User: The target is a DUF2703 domain-containing protein from Chloroflexota.

Target sequence: MEVTMVLTELGKKYHDDIRKLLRESLAEAGLPDQPVEETMIRNDEEALPTKCLGSPTIRIDGFDVEYMEREPDERSAGVRYFNTMAGWKPIPEKGMLVRALQRAKERDQGK

Starting antibody Fv, numbered sequentially along each chain: VH: EVQLQQSGPELEKPGASVKISCKASGYTFTNYMMNWVKQSNGKSLEWIGNINLLKDRISYNQKFKGRATLTVDKSSSTAYMQLKSLTSEDSAVYYCARGNLLRGILDYWGQGTTLTVSS VL: DIQMTQSPASLSASVGETVTITCRASKNVDIILAWYQQKQGKSPQLLVYNADELAEGVPSRFSGSGSGTQFSLKINSLQPEDFGSYYCQHFGGDTSTFGGGTKLEIK

Predicted structure:
């Protein structure tokens, strides 16, 4: 399982909360020691090669945690919003992360 | 190369219905939201509603709920807004606008469709 | 259920002046606020999103600021092409609300 996260300078206000949420989600999914590959970018020029959708961009086995295979084509270093039950938020729901991790865990067990 | 091409001007009588179209090109239609906005007297902007095409969810401004109906034809990349029980208060310019799923902004707008409702 | 109160409703200024337009939200909207410019006879165009990020191609004399309930759009060194109307907008995921608009006239 590969867990990657792209964070951006423009989203720095949320970095600590996002990191904490991802660690909590990993622990809840039974993966407390799963490494997270974090990449920090500064601007839109760096968003293209890193495939950044905005801060944060979290992918599990290359699939975005919100949109999966149907992610938008746009690339940006700005703040990214998630469509949550509480409305549009710059931090994903824990449930979204836990579900994405559990699906990936089940795929690895079926190998 | 993103374009939103709206249908032409409409002239209607009170009590009638109208259906305005918005043909999208230059992007993946189902990866965005399509919004509809009313502009009265060349000034006031009012959001009518949107369709989230990725999640197939329709949301309406409460003011327009029950009178406005938003639909799409995914095969032709065309969005529609139908407004029924027209009054003179519905005379306005109506825009479609693409909603960005990542940022919640209306980043591309159609040219507008003028609706005139008169006796 | 969020209301956006925009002020002033109209503003006259000379080329080269600096102007500020404000937008107040009835509830905390964090930074989820955009600004649009509409020139006469044209569709609105995005200027600013996430309260302070300029859209592509927008001149640096424009700047947005604020968070929570109070937001501003500032235009430094006003140019003739800046004449028109300006709108703030909040998008709450399922709903959207516009401010009442500000008409900027060049003296």
């Amino acid at each position: 399982m590969e867990v990657t996260m792209v964070l951006t300078e423009l989203g720095k206000k949320y970095h600590d909360d996002i990191r904490k949420l991802l660690r909590e989600s990993l622990a809840e999914a039974g993966l407390p020691d799963q490494p997270v590959e974090e990449t920090m970018i500064r601007n839109d020029e760096e968003a293209l090669p890193t495939k950044c959708l905005g801060s944060p961009t979290i992918r599990i086995d290359g699939f975005d945690v919100e949109y999966m295979e149907r992610e938008p084509d746009e690339r940006s270093a700005g703040v990214r919003y998630f469509n949550t039950m509480a409305g549009w938020k710059p931090i994903p729901e824990k449930g979204m992360l836990v579900r994405a991790l559990q699906r990936a865990k089940e795929r690895d067990q079926g190998k | 190369e993103v374009q939103l091409q709206q249908s032409g001007p409409e002239l209607e009588k009170p009590g009638a219905s109208v259906k305005i179209s918005c043909k999208a090109s230059g992007y993946t239609f189902t990866n965005y939201m399509m919004n509809w906005v009313k502009q009265s007297n060349g000034k006031s902007l009012e959001w009518i509603g949107n369709i989230n095409l990725l999640k197939d969810r329709i949301s309406y401004n409460q003011k327009f709920k029950g009178r406005a109906t938003l639909t799409v034809d995914k095969s032709s990349s065309t969005a529609y807004m139908q407004l029924k029980s027209l009054t003179s208060e519905d005379s306005a310019v109506y825009y479609c606008a693409r909603g960005n799923l990542l940022r919640g902004i209306l980043d591309y707008w159609g040219q507008g469709t003028t609706l005139t409702v008169s006796s | 259920d969020i209301q956006m109160t925009q002020s002033p409703a109209s503003l006259s200024a000379s080329v080269g002046e600096t102007v500020t337009i404000t937008c107040r939200a009835s509830k905390n909207v964090d930074i989820i606020l955009a600004w649009y410019q509409q020139k006469q006879g044209k569709s609105p165009q995005l200027l600013v999103y996430n309260a302070d990020e300029l859209a592509e191609g927008v001149p640096s004399r424009f700047s947005g600021s604020g968070s929570g309930t109070q937001f501003s759009l500032k235009i430094n060194s006003l140019q003739p092409e800046d004449f028109g109307s300006y709108y703030c907008q909040h998008f709450g995921g399922d709903t959207s609300t516009f401010g009442g608009g500000t008409k900027l006239e060049i003296k």

Reply: All structures and binding changes here are computational predictions, not measurements.

User: What do heavy-chain Leu54Phe and light-chain Asn50Trp do? Leu54, in CDR-H2, rests against target Tyr67 and Arg70, while Asn50, in CDR-L2, hydrogen-bonds to the backbone of target Val79.

Reply: They are predicted to improve binding, so this mutant becomes the reference, the design to build on and compare with. Phe54 keeps leucine's partners, reaches target Glu66 and adds a backbone hydrogen bond to Arg70. Trp50 covers target Val79 and Tyr81. The broader aromatic surfaces may outweigh losses elsewhere, including light-chain Asp30's bonds to target Lys13 and Tyr14.

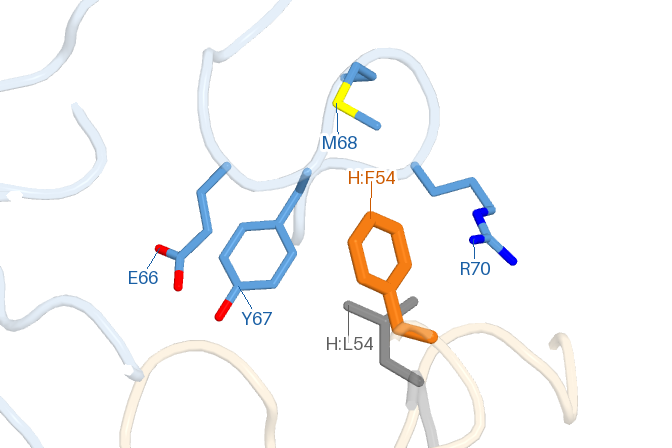
Heavy-chain Leu54Phe, old side chain gray and new orange, with target Glu66, Tyr67, Met68 and Arg70 in blue. Each close-up shows one of several predicted models, with close polar atoms joined by dashes; the text counts only contacts that most of the models share.

User: What about heavy-chain Lys55Tyr and Leu101Phe? Lys55 forms a salt bridge with target Glu66 and hydrogen-bonds to target Asn83's backbone. Leu101, in CDR-H3, meets target Tyr67 through packing and a backbone hydrogen bond.

Reply: Predicted affinity decreases sharply, and the reference stays. No reliable bound structure emerges, so contacts cannot show which substitution is responsible.

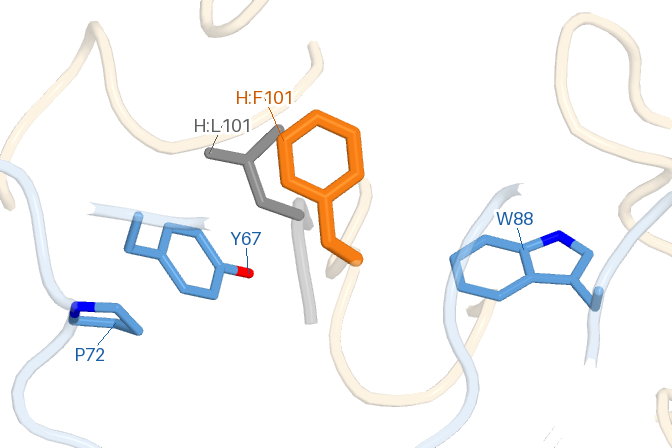
Heavy-chain Leu101Phe with target Tyr67, Pro72 and Trp88.

User: And light-chain Asp30Trp with Trp50Val? Asp30, in CDR-L1, now hydrogen-bonds to target Tyr81, and Trp50 lies against target Val79 and Tyr81.

Reply: This pair is predicted to impair binding and is dropped. Trp30 leans on target Lys13, while Val50 only grazes Tyr81. Losing a hydrogen bond and aromatic coverage plausibly costs more than new heavy-chain contacts return.

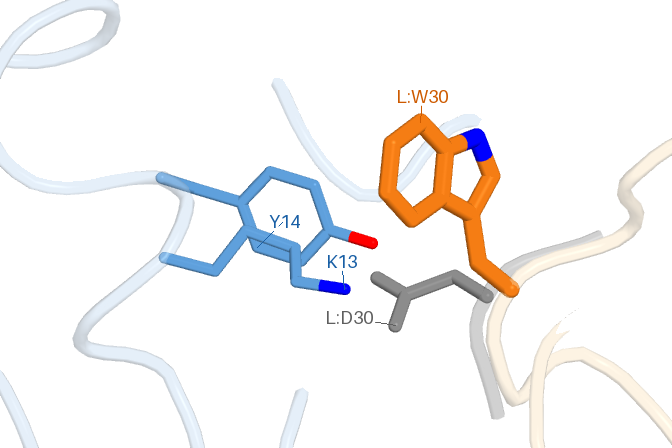
Light-chain Asp30Trp with target Lys13 and Tyr14, the old binder overlaid on the new pose.

User: How do heavy-chain Leu101Ile and Leu102Trp fare? Leu101 contacts target Tyr67, and Leu102 nestles against target Leu53, Pro72 and Glu74.

Reply: Predicted affinity decreases greatly, so neither is kept. The binding geometry is uncertain, though isoleucine's branching near the backbone or tryptophan's bulk might fit poorly in this loop.

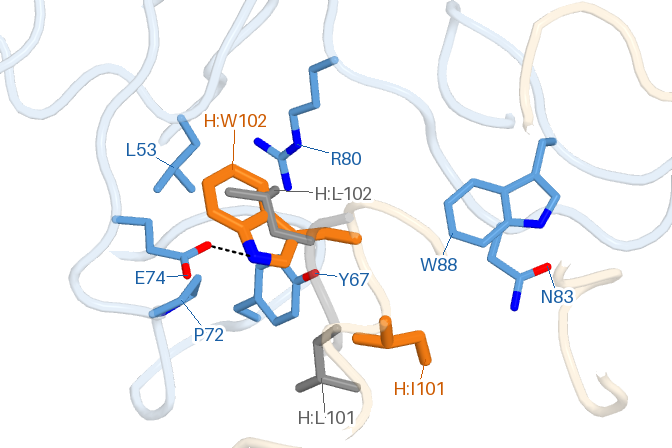
Heavy-chain Leu101Ile and Leu102Trp with target Leu53, Tyr67, Pro72, Glu74 and Trp88.

User: Suppose that same heavy-chain leucine changes through Leu102Pro, alongside light-chain Asp94Tyr? Asp94, in CDR-L3, hydrogen-bonds to target Asn83.

Reply: The mutant is predicted to impair binding severely and is set aside. It yields no trustworthy complex. Proline could distort CDR-H3, or tyrosine could disrupt the Asn83 contact.

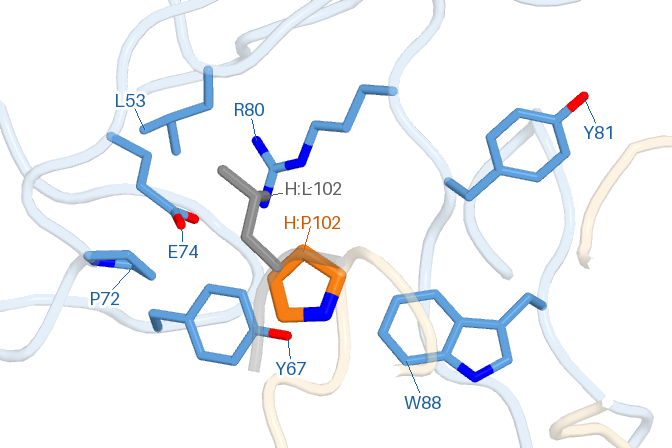
Heavy-chain Leu102Pro overlaid on the reference pose, with target Leu53, Pro72, Glu74, Arg80 and Tyr81.

User: What happens with heavy-chain Asn31Thr, Phe54Leu and Leu101Phe plus light-chain Trp50Asn? On the target, CDR-H1's Asn31 hydrogen-bonds to Arg70, Phe54 spans Glu66, Tyr67 and Arg70, Leu101 meets Tyr67, and Trp50 covers Val79 and Tyr81.

Reply: Predicted affinity decreases steeply, leaving the reference in place. The new contacts cannot be assigned. This mutant undoes both earlier aromatic substitutions and repeats Leu101Phe, so several causes are possible.

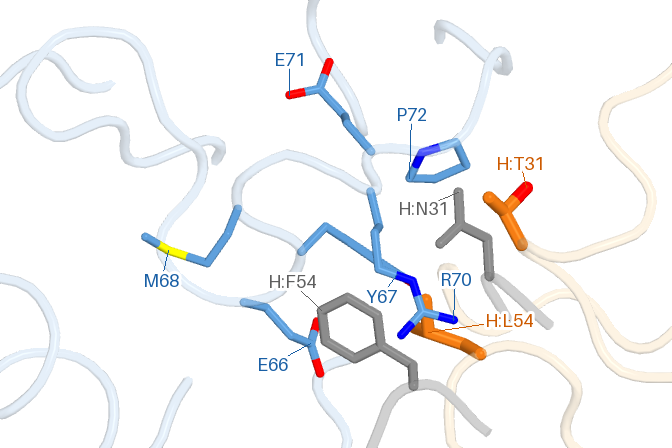
Heavy-chain Phe54Leu and Asn31Thr with target Glu66, Tyr67, Met68, Arg70, Glu71 and Pro72.

User: What does heavy-chain Lys55Tyr do alone, replacing the lysine that bonds to target Glu66 and Asn83?

Reply: It is predicted to improve binding and enters the reference. Tyr55 hydrogen-bonds to Glu66 and lies against both Glu66 and Asn83. A ring with a polar tip apparently suits this spot better than a flexible charge, even though some hydrogen bonds disappear elsewhere. The earlier paired loss therefore probably reflects heavy-chain Leu101Phe, alone or in combination.

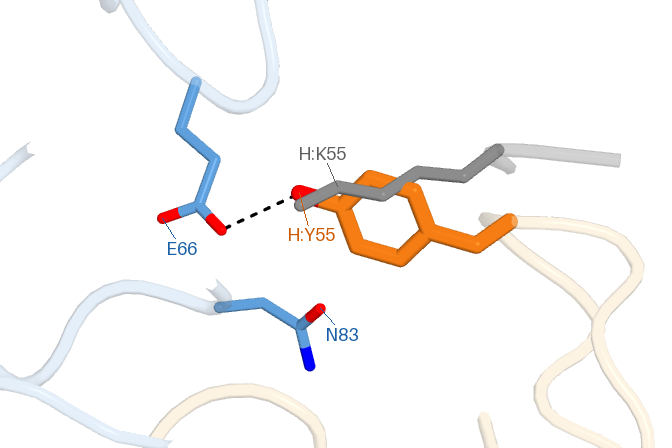
Heavy-chain Lys55Tyr with target Glu66 and Asn83.

User: And light-chain Ile31Tyr, in CDR-L1? The isoleucine only brushes target Tyr81.

Reply: Predicted affinity is essentially unchanged, so the reference keeps isoleucine. Tyrosine makes the same glancing contact, suggesting that its ring finds little extra surface here.

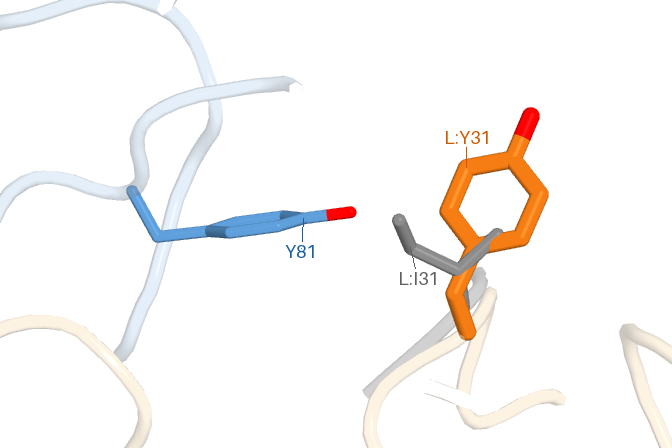
Light-chain Ile31Tyr with target Tyr81.

User: How about heavy-chain Asn100His? This CDR-H3 asparagine hydrogen-bonds to target Glu74.

Reply: Predicted affinity decreases, and the reference stands. His100 keeps the bond and adds packing against Glu74, but the antibody shifts. Salt bridges form elsewhere, while heavy-chain Tyr55 loses target Asn83 and heavy-chain Leu102 loses target Pro72. The cost may lie in that rearrangement more than in histidine's own contact.

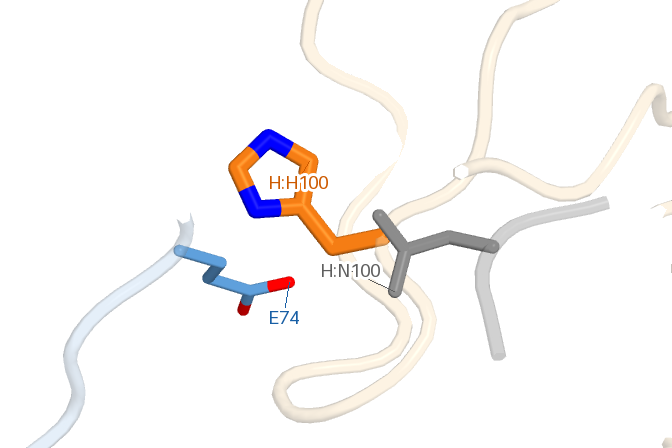
Heavy-chain Asn100His with target Glu74.

User: What of heavy-chain Asn31Leu and Tyr55Leu with light-chain Asp30Ser and Phe91Leu? The first three originals hydrogen-bond to target Arg70, Glu66 and Tyr81 respectively, and Phe91, in CDR-L3, rests on target Trp88.

Reply: Together they are predicted to impair binding greatly, and none carries forward. The antibody has no dependable placement. Replacing several polar partners and an aromatic ring at once may remove too much complementarity.

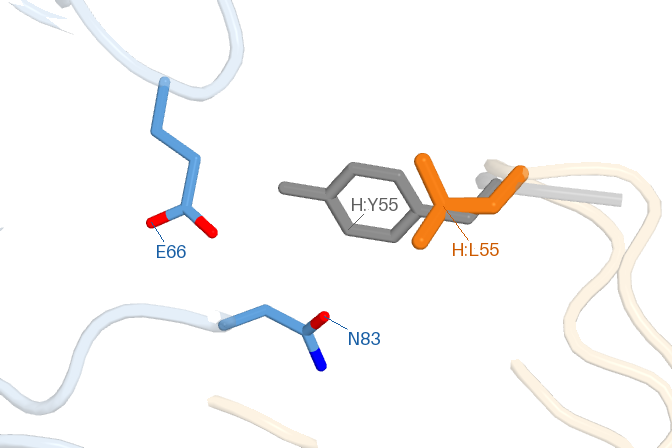
Heavy-chain Tyr55Leu overlaid on the reference pose, with target Glu66 and Asn83.

User: And heavy-chain Arg103Gly with light-chain Asp30Asn? Arg103 skims target Glu74, Arg75, Ser76 and Trp88, while Asp30 bonds to target Tyr81.

Reply: A large decrease in predicted affinity rules this mutant out. Without a credible complex, the cause is unclear: glycine might loosen CDR-H3, and each substitution removes a charge that could help orient the antibody.

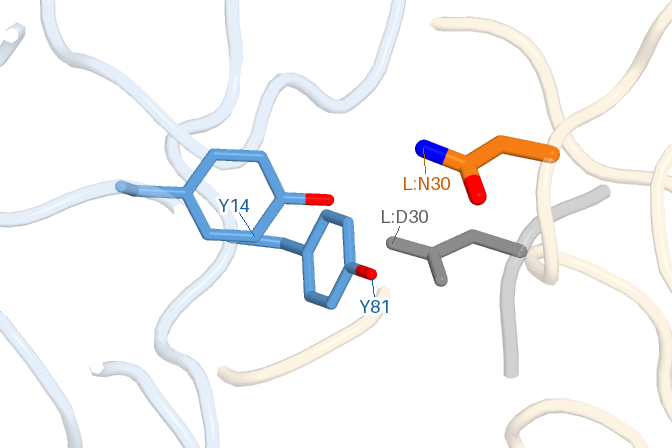
Light-chain Asp30Asn with target Tyr14 and Tyr81.

User: What follows from heavy-chain Leu101Met and light-chain Asp30Val? Leu101 sits against target Tyr67, and Asp30 has its hydrogen bond to target Tyr81.

Reply: They are predicted to impair binding strongly, so the reference holds. The interface is unresolved. Valine's side chain cannot make aspartate's hydrogen bond, and methionine is more flexible than leucine; either could matter.

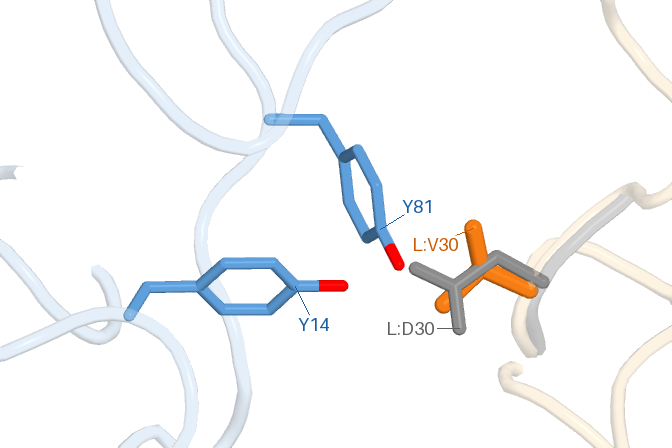
Light-chain Asp30Val overlaid on the reference pose, with target Tyr14 and Tyr81.

User: How do heavy-chain Asn100His and Gly104Val behave with light-chain Ile31Tyr and Glu53Lys? Asn100 bonds to target Glu74, Gly104 and Ile31 scarcely reach target Trp88 and Tyr81 respectively, and Glu53, in CDR-L2, sits near the similarly charged target Asp44.

Reply: Predicted affinity increases, and all four join the reference. Lys53 forms a salt bridge with Asp44, Val104 settles against Trp88, and His100 retains the Glu74 bond. Tyr31 now meets target Val79 and makes a backbone hydrogen bond to Tyr81. Heavy-chain Met33 and Leu101 also close in on Trp88.

Turning repulsion into attraction and surrounding a tryptophan with nonpolar groups are plausible gains, though neither is isolated. Since His100 alone is unfavorable and Tyr31 alone is neutral, their value may depend on the accompanying substitutions, or they may simply be carried along.

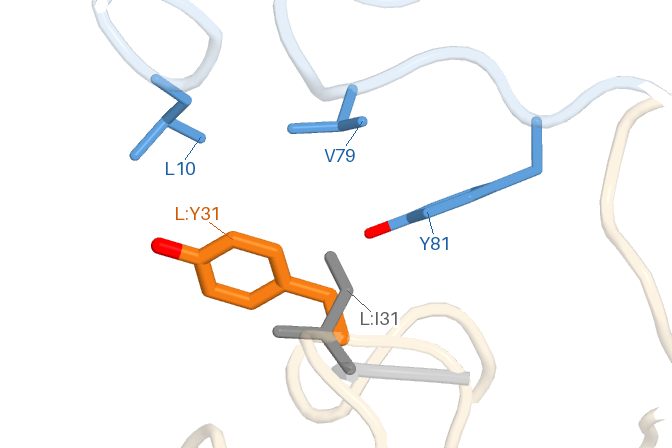
Light-chain Ile31Tyr with target Leu10, Val79 and Tyr81.

User: What about heavy-chain Ile105Thr, in CDR-H3, and light-chain Asp94Glu? Neither original residue consistently contacts the target in this reference.

Reply: The pair is predicted to improve binding and gives the new reference. Neither replacement makes a lasting target contact either, so contacts do not explain the gain.

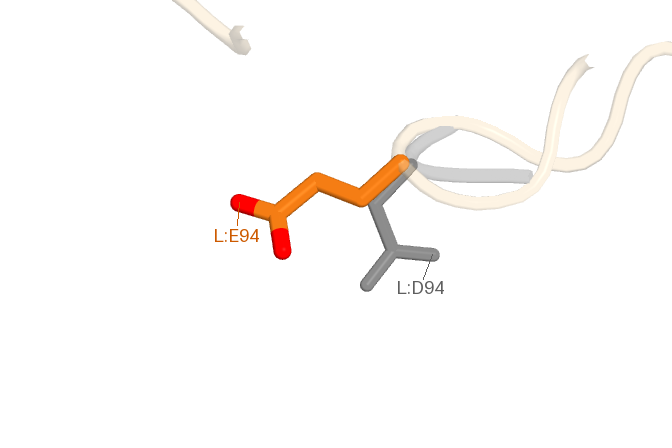
Light-chain Asp94Glu, with no target residue near enough to draw.

User: And heavy-chain Asn31Pro with light-chain Trp50Tyr, Phe91Glu and Gly93Leu? Asn31 hydrogen-bonds to and rests against target Arg70, Trp50 now lies on target Ser76, and Phe91 and Gly93 lightly touch target Trp88.

Reply: Predicted affinity decreases, so these are not adopted. Pro31 touches Arg70 without the hydrogen bond, Tyr50 meets target Tyr81, Glu91 grazes Trp88, and Leu93 reaches target Asn83 and Gly87. Heavy-chain Met33 loses Trp88, and heavy-chain Arg57 loses target Met85 and its bond to Asn83's backbone. These losses, perhaps with the new charge beside Trp88, may outweigh the added packing.

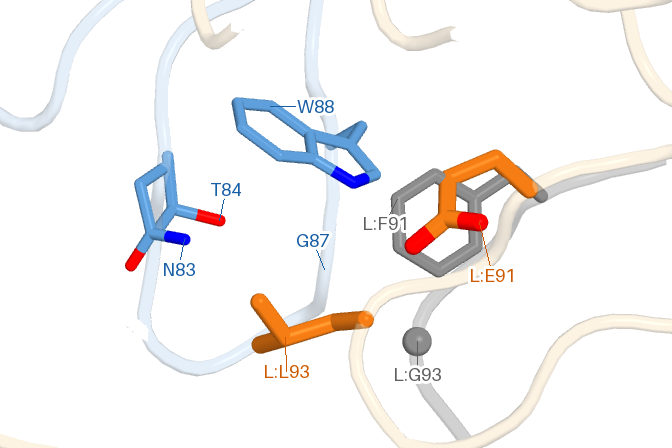
Light-chain Gly93Leu and Phe91Glu with target Asn83, Thr84, Gly87 and Trp88.

User: Which design comes out best overall?

Reply: The current reference, whose predicted affinity is far above the starting antibody's. It carries heavy-chain Leu54Phe, Lys55Tyr, Asn100His, Gly104Val and Ile105Thr, with light-chain Ile31Tyr, Asn50Trp, Glu53Lys and Asp94Glu.

Its sequence: VH: EVQLQQSGPELEKPGASVKISCKASGYTFTNYMMNWVKQSNGKSLEWIGNINLFYDRISYNQKFKGRATLTVDKSSSTAYMQLKSLTSEDSAVYYCARGHLLRVTLDYWGQGTTLTVSS VL: DIQMTQSPASLSASVGETVTITCRASKNVDYILAWYQQKQGKSPQLLVYWADKLAEGVPSRFSGSGSGTQFSLKINSLQPEDFGSYYCQHFGGETSTFGGGTKLEIK

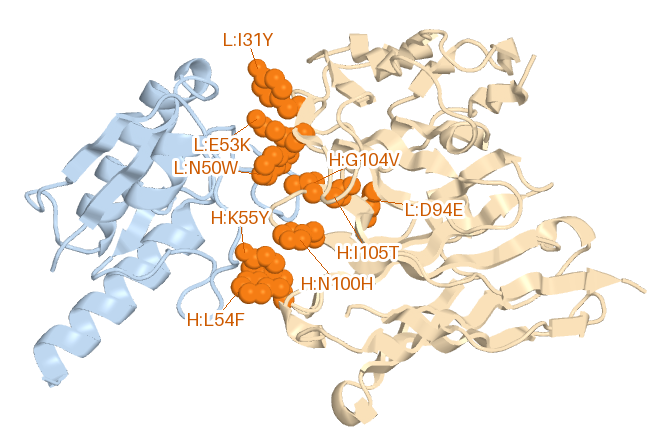
The final complex, target pale blue and antibody pale orange, with side chains that differ from the start as orange spheres.

User: What does this target want from a binder?

Reply: On the heavy chain, the predictions favor aromatics at 54 and 55 against target Glu66, Tyr67 and Arg70, with Tyr55 the only gain shown in isolation. Polar residues flank them: Asn31 bonds to target Arg70, and Asn52 and Arg57 to target Asn83. Medium-sized nonpolar side chains at 33, 101 and 104 gather around target Trp88, Leu102 fits against target Leu53, Pro72 and Arg80, and His100 and Arg103 offer target Glu74 a hydrogen bond and a positive charge.

On the light chain, they favor an acidic Asp30 for target Lys13, Tyr14 and Tyr81, and a basic Lys53 opposite target Asp44. Aromatic or nonpolar residues at 31, 32 and 50 cover target Val79, Tyr81 and Ser76.

The predictions argue against reshaping heavy-chain Leu101 or Leu102, removing the polar groups of heavy-chain Asn31 or Arg103, and replacing light-chain Asp30, Trp50 or Phe91, although each of these cautions rests on mutants with more than one substitution.